# A nanobody on the helix and strand of a stress-response barrel

The target is a stress-response A/B barrel domain-containing protein from Aspergillus, and the binder is a 121-residue nanobody. Every structure here is computed, and every judgment about binding comes from those models, with nothing measured.

Target sequence: MPPITRVVQIQFKDGVDADTRRTTLEKVRAMKVNCLSRETGQPYIQSIKVGKDVSPEPLNNGFTHQFILEFNSEADRDYYSSRDPAHQAVIAGLGPVLEKIQILDIIDGEI

Starting nanobody: QVQLQESGGGLVQAGGSLRLSCAASGRLSSFFFVGWYRQAPGKERELVATIIRTGVAYYADSVRGRFTIARDNAKNTVYLQMNSLNPEDTAVYYCNALRLLVSSGRMYNYWGQGTQVTVSS

Backbone model:
């Protein structure tokens, strides 16, 4: 089963202050240790990168931040997307503060 | 426009149970998830429980094992069964729903007006 790379782009609502943005993103990063496999009880996300857009081109379409997650398999990505209660709690916290979200998944080298 | 209406709050003795209901004016199945928050006097609003479209539930550590969230799409209603209540559960409980527009990625967040739960010792 090939690894999956997930890219999530978000736009914070204009009125969300810097401290709220920071704590929200810290909760996203904490999923690395908080998202646990039901089968093993262990963390299953291989890495999470979280950051503000620093691209110089005016091509970000209003997105302010990005997360990049690495999964060992489609099964781990599917569990994350549909079943993981720790991920669900993070999404609940995003609802009040996000304007929009965009998600793309890839298998490296598949075109 | 979506409206959320809570009911079922009230006064209960410690150790007792209450069942909160949240009725939605729109189709409940159109929401990515629905859930409950609470706010005690002088405290920040905190997440209590959520349930996503697939039926997976999340619970805050403080209520895990005592509270159960369920959704009934046919009745457009979300329930919070609260058992083994203690005085620290005293708060206004708010229903919350998140809609994600698939075509644009826009997120819309809806709140009810709240229902008071008071647990006496």
């Amino acid at each position: 089963m090939p690894p999956i790379t997930r890219v999530v782009q978000i736009q914070f609502k204009d009125g969300v202050d810097a401290d709220t943005r920071r704590t929200t993103l810290e909760k996203v990063r904490a999923m690395k240790v908080n998202c646990l496999s039901r089968e093993t009880g262990q963390p299953y996300i291989q890495s999470i990168k979280v950051g503000k857009d620093v691209s110089p081109e005016p091509l970000n379409n209003g997105f302010t931040h990005q997360f990049i997650l690495e999964f060992n398999s489609e099964a781990d990505r599917d569990y994350y997307s549909s079943r993981d209660p720790a991920h669900q709690a993070v999404i609940a916290g995003l609802g009040p503060v996000l304007e929009k979200i965009q998600i793309l998944d890839i298998i490296d080298g598949e075109i | 426009q979506v409206q959320l209406q809570e009911s079922g709050g009230g006064l209960v003795q410690a150790g007792g149970s209450l069942r909160l209901s949240c009725a939605a004016s729109g189709r409940l199945s159109s929401f990515f998830f629905v859930g409950w928050y609470r706010q005690a006097p002088g405290k920040e609003r905190e997440l209590v429980a959520t349930i996503i479209r697939t039926g997976v539930a999340y619970y805050a550590d403080s209520v895990r094992g005592r509270f159960t969230i369920a959704r009934d799409n046919a009745k457009n209603t979300v329930y919070l069964q609260m058992n083994s209540l203690n005085p620290e559960d005293t708060a206004v409980y708010y229903c919350n729903a998140l809609r994600l527009l698939v075509s644009s990625g826009r997120m819309y967040n809806y709140w009810g007006q709240g229902t008071q739960v008071t647990v006496s010792s």

Residues are numbered sequentially along each chain, without an antibody numbering scheme.

The starting design lies across the target's Q88 to G95 helix and a neighboring strand. The nanobody's CDR1 loop rests F32 and F33 on the helix, with framework residues Y37 and L47 alongside, while CDR2 gathers around the target's Q88. In CDR3, G105 and M107 form backbone hydrogen bonds with the target strand at I101 and E99.

Each round makes one mutation in the current lead, which at first is this design.

## The polar contacts of CDR3 and CDR2

Round 1 is R106Q. The nanobody's R106 forms a salt bridge with the target's E99, but also sits near the positive K100. The models suggest that the mutation loosens binding, and it is dropped. The variant has no reliable pose. The salt bridge is probably worth more than any relief from the nearby like charge.

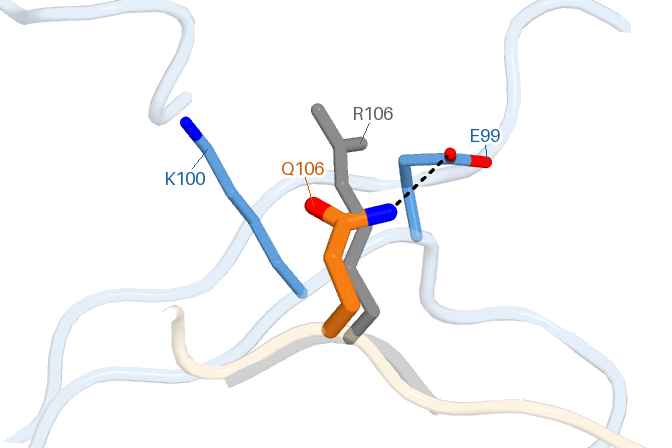
R106Q beside the target's E99 and K100, with the old side chain in gray, the new one in orange and target residues in blue. Here and below, any dashes link polar atoms that lie close in one sampled model; only those that persist from model to model count as bonds in the text.

Round 2, T54D, replaces a CDR2 threonine that hydrogen-bonds to the backbone of the target's S82. The predicted outcome is a loss, so threonine stays. Again the model cannot place the binder with confidence. Aspartate normally has no side-chain hydrogen to donate, which may make it a poor substitute here.

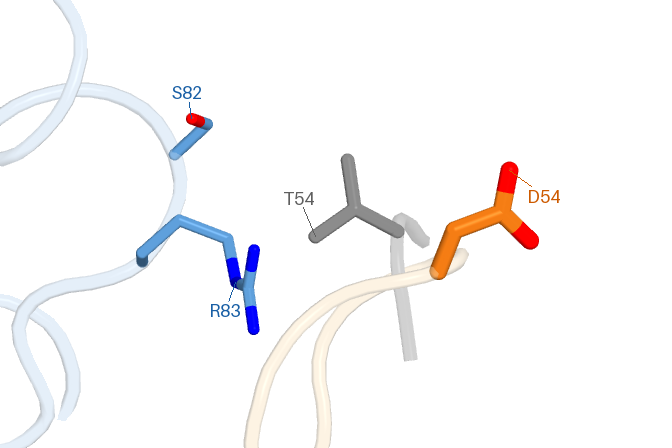
T54D with the target's S82 and R83.

## CDR3 between helix and strand

Round 3 is L98R, at a nanobody leucine that packs against the target's G95, at the end of the helix. The variant is predicted to bind far more strongly and becomes the current lead.

The arginine hydrogen-bonds to the backbone of the target's G95 and L98, despite the positive K13 nearby. Helix ends and loops often expose carbonyl oxygens, so a long hydrogen-bond donor plausibly fits well. The pose also shifts. The nanobody's F33 gains the target's L94 and G95, and its L47 reaches P96, while Y37 loses a hydrogen bond to A92, V56 leaves R83 and Y58 leaves P85. This rearrangement may share in the gain.

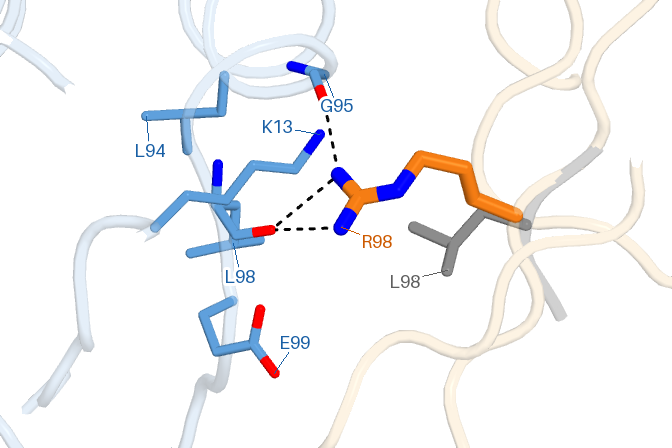
L98R, with the old binder laid onto the new pose, among the target's K13, L94, G95, L98 and E99.

Round 4 is M107L. The methionine lies against the target's L98 and E99 and shares a backbone hydrogen bond with E99. With leucine, the binder is expected to hold more tightly, and the mutation is carried forward. L107 keeps the hydrogen bond and the L98 contact but stops packing on E99, and the nanobody's F32 eases off the target's I91. The contacts don't explain the gain, though leucine's lower flexibility might help.

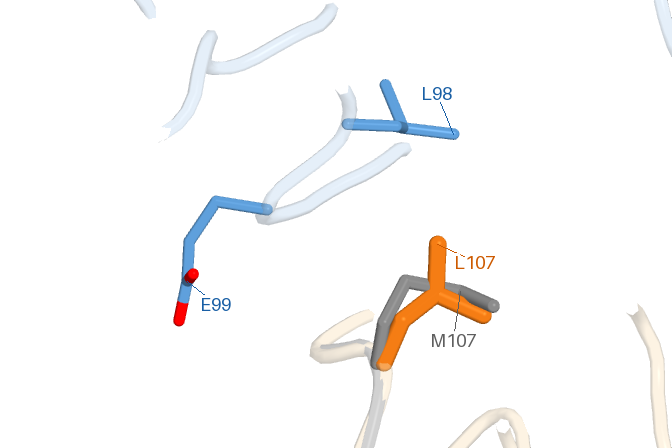
M107L against the target's L98 and E99.

Round 5, L107R, changes the same position, where leucine now covers the target's L98 and bonds to the E99 backbone. The modeled hold is much looser, and the lead is unchanged. No dependable pose emerges. Although the target's acidic E99 is close, this side chain seems to need a nonpolar surface to lay against the target's leucine.

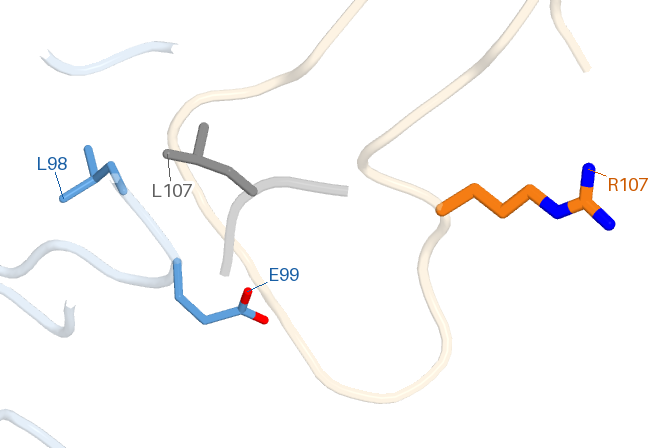
L107R, laid onto the earlier design's pose, with the target's L98 and E99.

## The Q88 contact and the rim

Round 6 is T54I. In the current lead, T54 packs against the target's Q88 and hydrogen-bonds to it. The computed verdict is unfavorable, and the mutation is set aside. Isoleucine keeps the packing but loses the hydrogen bond. Both residues branch at the beta carbon, which points to the missing hydroxyl as the cause.

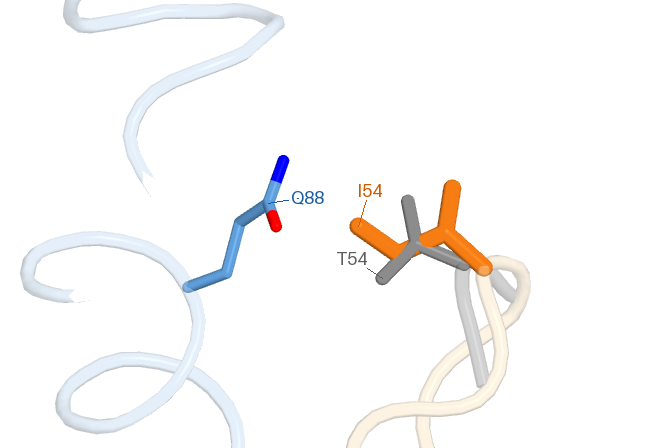
T54I next to the target's Q88.

Round 7, Y108Q, alters a CDR3 tyrosine with no consistent target contact. The modeled complex suggests about the same binding, so the lead stands. Glutamine makes no steady contact either, which likely explains the indifference. Elsewhere, the nanobody's Y58 picks up a hydrogen bond to the target's K27, with no evident net benefit.

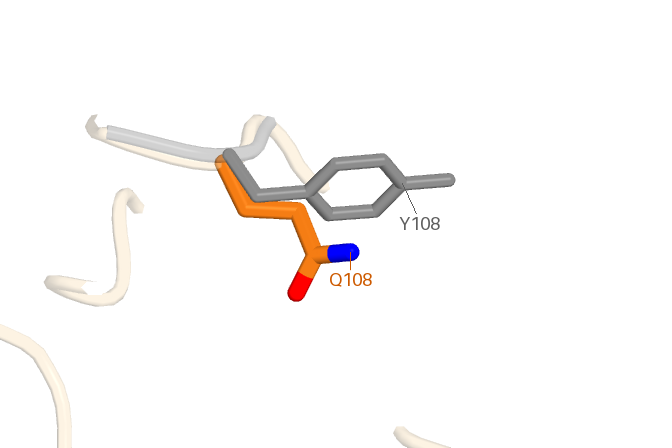
Y108Q, with no target residue close enough to draw.

## CDR1 on the helix

Round 8 is F32M, at a phenylalanine that now only grazes the target's I91. The predicted result is an improvement, and M32 joins the lead. Methionine touches I91 just as lightly, so the contacts offer no explanation.

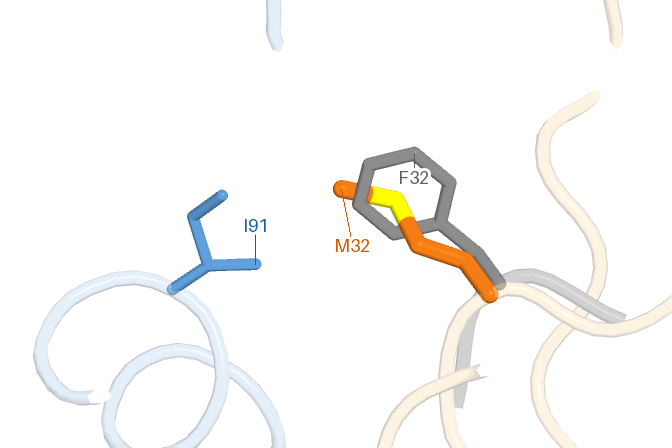
F32M near the target's I91.

Round 9, F33L, moves one residue along, to a ring that spans the target's I91, A92, L94 and G95. This variant is predicted to bind less strongly than the current lead and is discarded. Leucine keeps G95 and reaches P96 but gives up the rest, and the nanobody's T50 gains a hydrogen bond to the A92 backbone. The smaller side chain apparently covers too little of the helix.

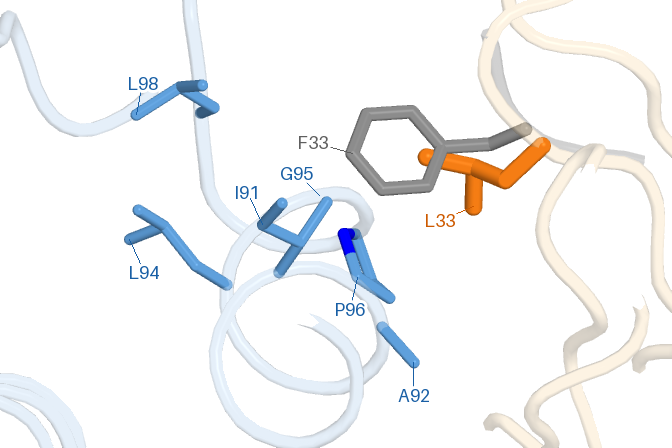
F33L with the target's I91, A92, L94, G95, P96 and L98.

## Along CDR3 and across to CDR2

Round 10 is S104A, at a serine that just brushes the target's K100. The binder is expected to hold more loosely, so serine remains. Alanine makes the same faint contact, leaving the loss unexplained at the interface. The hydroxyl may matter to the loop itself or to its hydration.

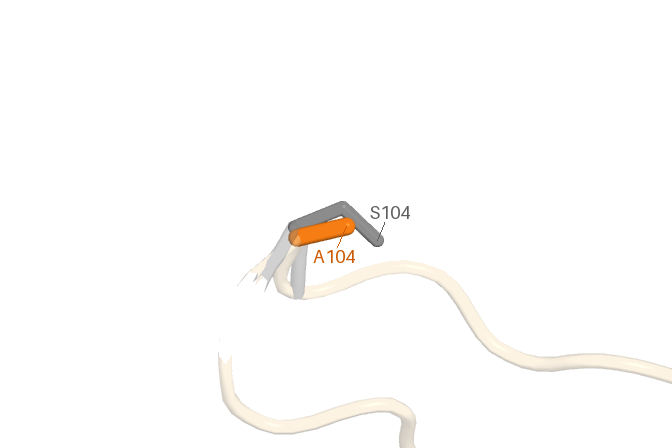
S104A, with no target residue near enough to be shown.

Round 11, R98N, replaces the arginine that sits near the target's K13 and bonds to its backbone at G95 and L98. The predicted grip is far weaker, and R98 is kept. Asparagine hardly reaches G95 and makes neither bond, and a new hydrogen bond from the nanobody's T50 to the target's A92 backbone does not compensate. Polarity alone seems insufficient without arginine's reach.

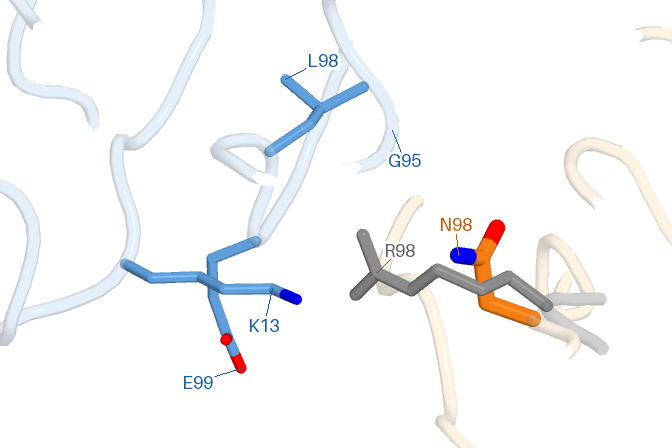
R98N with the target's K13, G95, L98 and E99.

Round 12 is T54Y, at the threonine that both touches and hydrogen-bonds to the target's Q88. The modeled effect is unfavorable, and the lead stays as it is. Tyrosine packs on Q88 without bonding to it. Its hydroxyl, at the far end of a ring, is probably in the wrong place to stand in for threonine's.

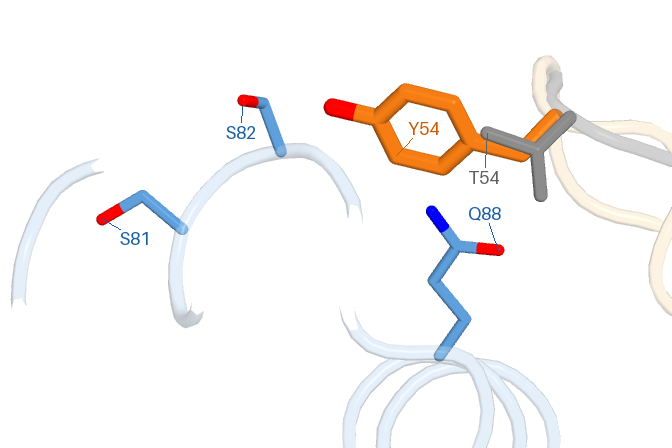
T54Y with the target's S81, S82 and Q88.

Round 13, G105S, adds a side chain to the glycine whose backbone pairs with the target's I101. The models suggest essentially unchanged binding, and the mutation is not adopted. Serine keeps the pairing, touches the target's F63 and hydrogen-bonds to its Q102, while the nanobody's L100 packs on I101. These gains may be offset by the loss of glycine's backbone freedom.

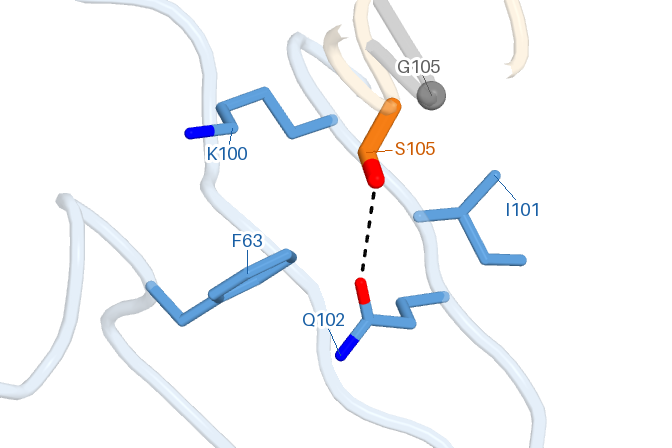
G105S among the target's F63, K100, I101 and Q102.

Round 14 is L107E, at the leucine that rests on the target's L98 and pairs with its E99 backbone. The computed outcome is a large loss, so leucine stays. The variant yields no trustworthy pose. Repulsion from E99 could contribute, but arginine also fares badly here, so the simpler reading is that either charge disrupts a hydrophobic contact.

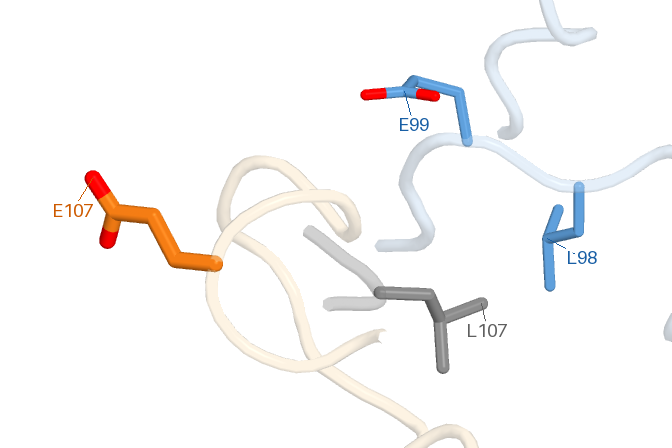
L107E, placed on the earlier design's pose, beside the target's L98 and E99.

Round 15, S104T, changes the serine that lightly touches the target's K100. The variant is predicted to bind about as strongly as the current lead, which is retained. Threonine's contact with K100 is equally slight. Set beside the alanine result, this hints that the hydroxyl is useful, though no bond to the target shows why.

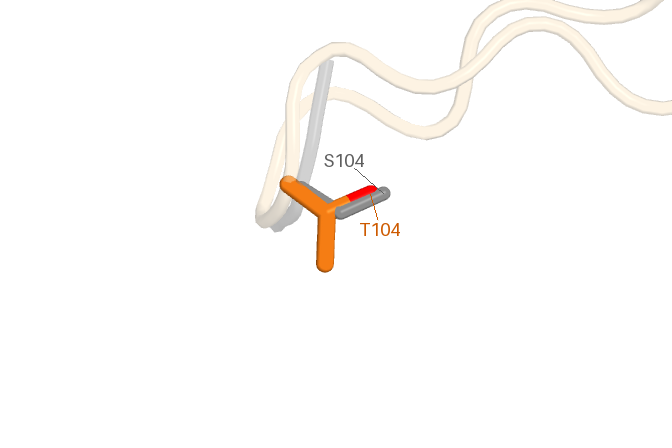
S104T, with no target residue within drawing range.

## The helix face and Q88

Round 16 is F33A, at the ring covering the target's I91, A92, L94 and G95. The binder is expected to hold far more loosely, and F33 stays. The model finds no convincing pose. Leucine costs something here and alanine much more, consistent with a need for a broad hydrophobic surface.

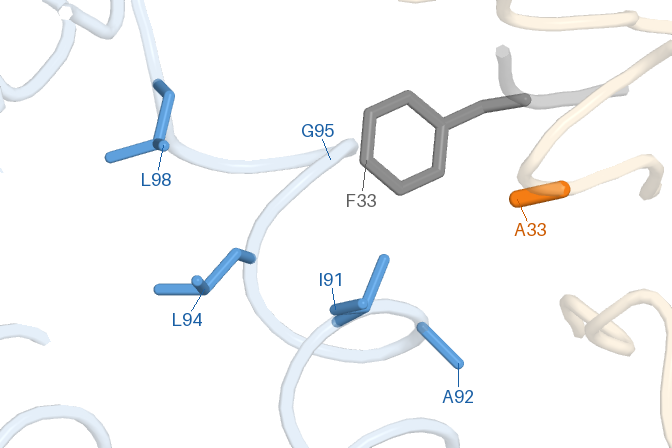
F33A with the target's I91, A92, L94, G95 and L98.

Round 17, T54L, swaps out the threonine that packs and hydrogen-bonds at the target's Q88. The predicted hold is looser, and the mutation is left behind. Like isoleucine and tyrosine, leucine touches Q88 without the hydrogen bond, suggesting that extra bulk cannot replace a well-placed hydroxyl.

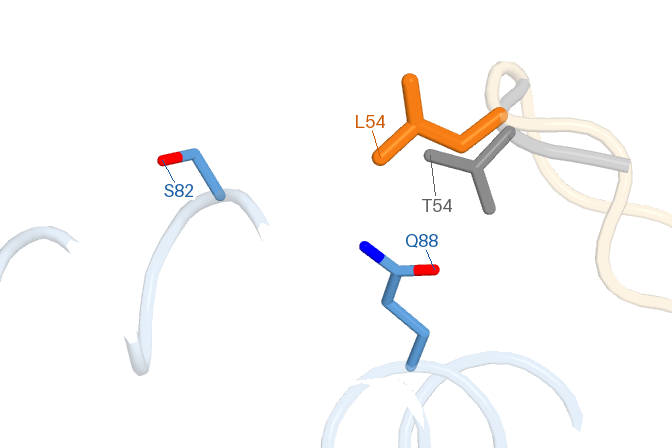
T54L with the target's S82 and Q88.

## What this target wants

The best design overall carries F32M/L98R/M107L. It has a confidently modeled interface and is predicted to bind far better than the start.

Final nanobody: QVQLQESGGGLVQAGGSLRLSCAASGRLSSFMFVGWYRQAPGKERELVATIIRTGVAYYADSVRGRFTIARDNAKNTVYLQMNSLNPEDTAVYYCNARRLLVSSGRLYNYWGQGTQVTVSS

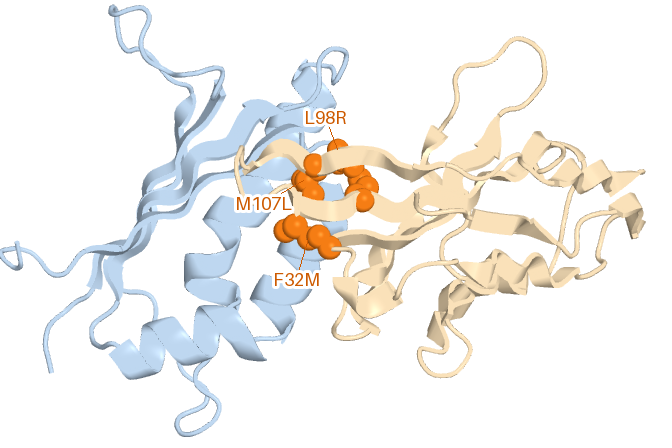
The final complex, with the target in pale blue, the nanobody in pale orange and side chains that differ from the start as orange spheres.

On the target's helix, the predictions favor a broad hydrophobic side chain, the nanobody's F33, across I91, A92, L94 and G95. They also favor a small hydrogen-bonding residue, T54, at the target's Q88, and a long donor, R98, reaching the target backbone at G95 and L98. The nanobody's I52, V56 and Y58 add helix packing and its Y37 and L47 meet P96, though none of these was varied.

Along the strand, the favored design pairs its backbone with the target's E99 and I101, keeps R106 for the E99 salt bridge and lays L107 on the target's L98. At the rim, the models prefer methionine to phenylalanine at nanobody position 32 and serine or threonine to alanine at 104, for unclear reasons. They tolerate serine at 105 and glutamine at 108.

The predictions argue against shrinking F33 or R98, neutralizing R106, putting either charge at 107, or trading T54 for aspartate or a bulkier side chain.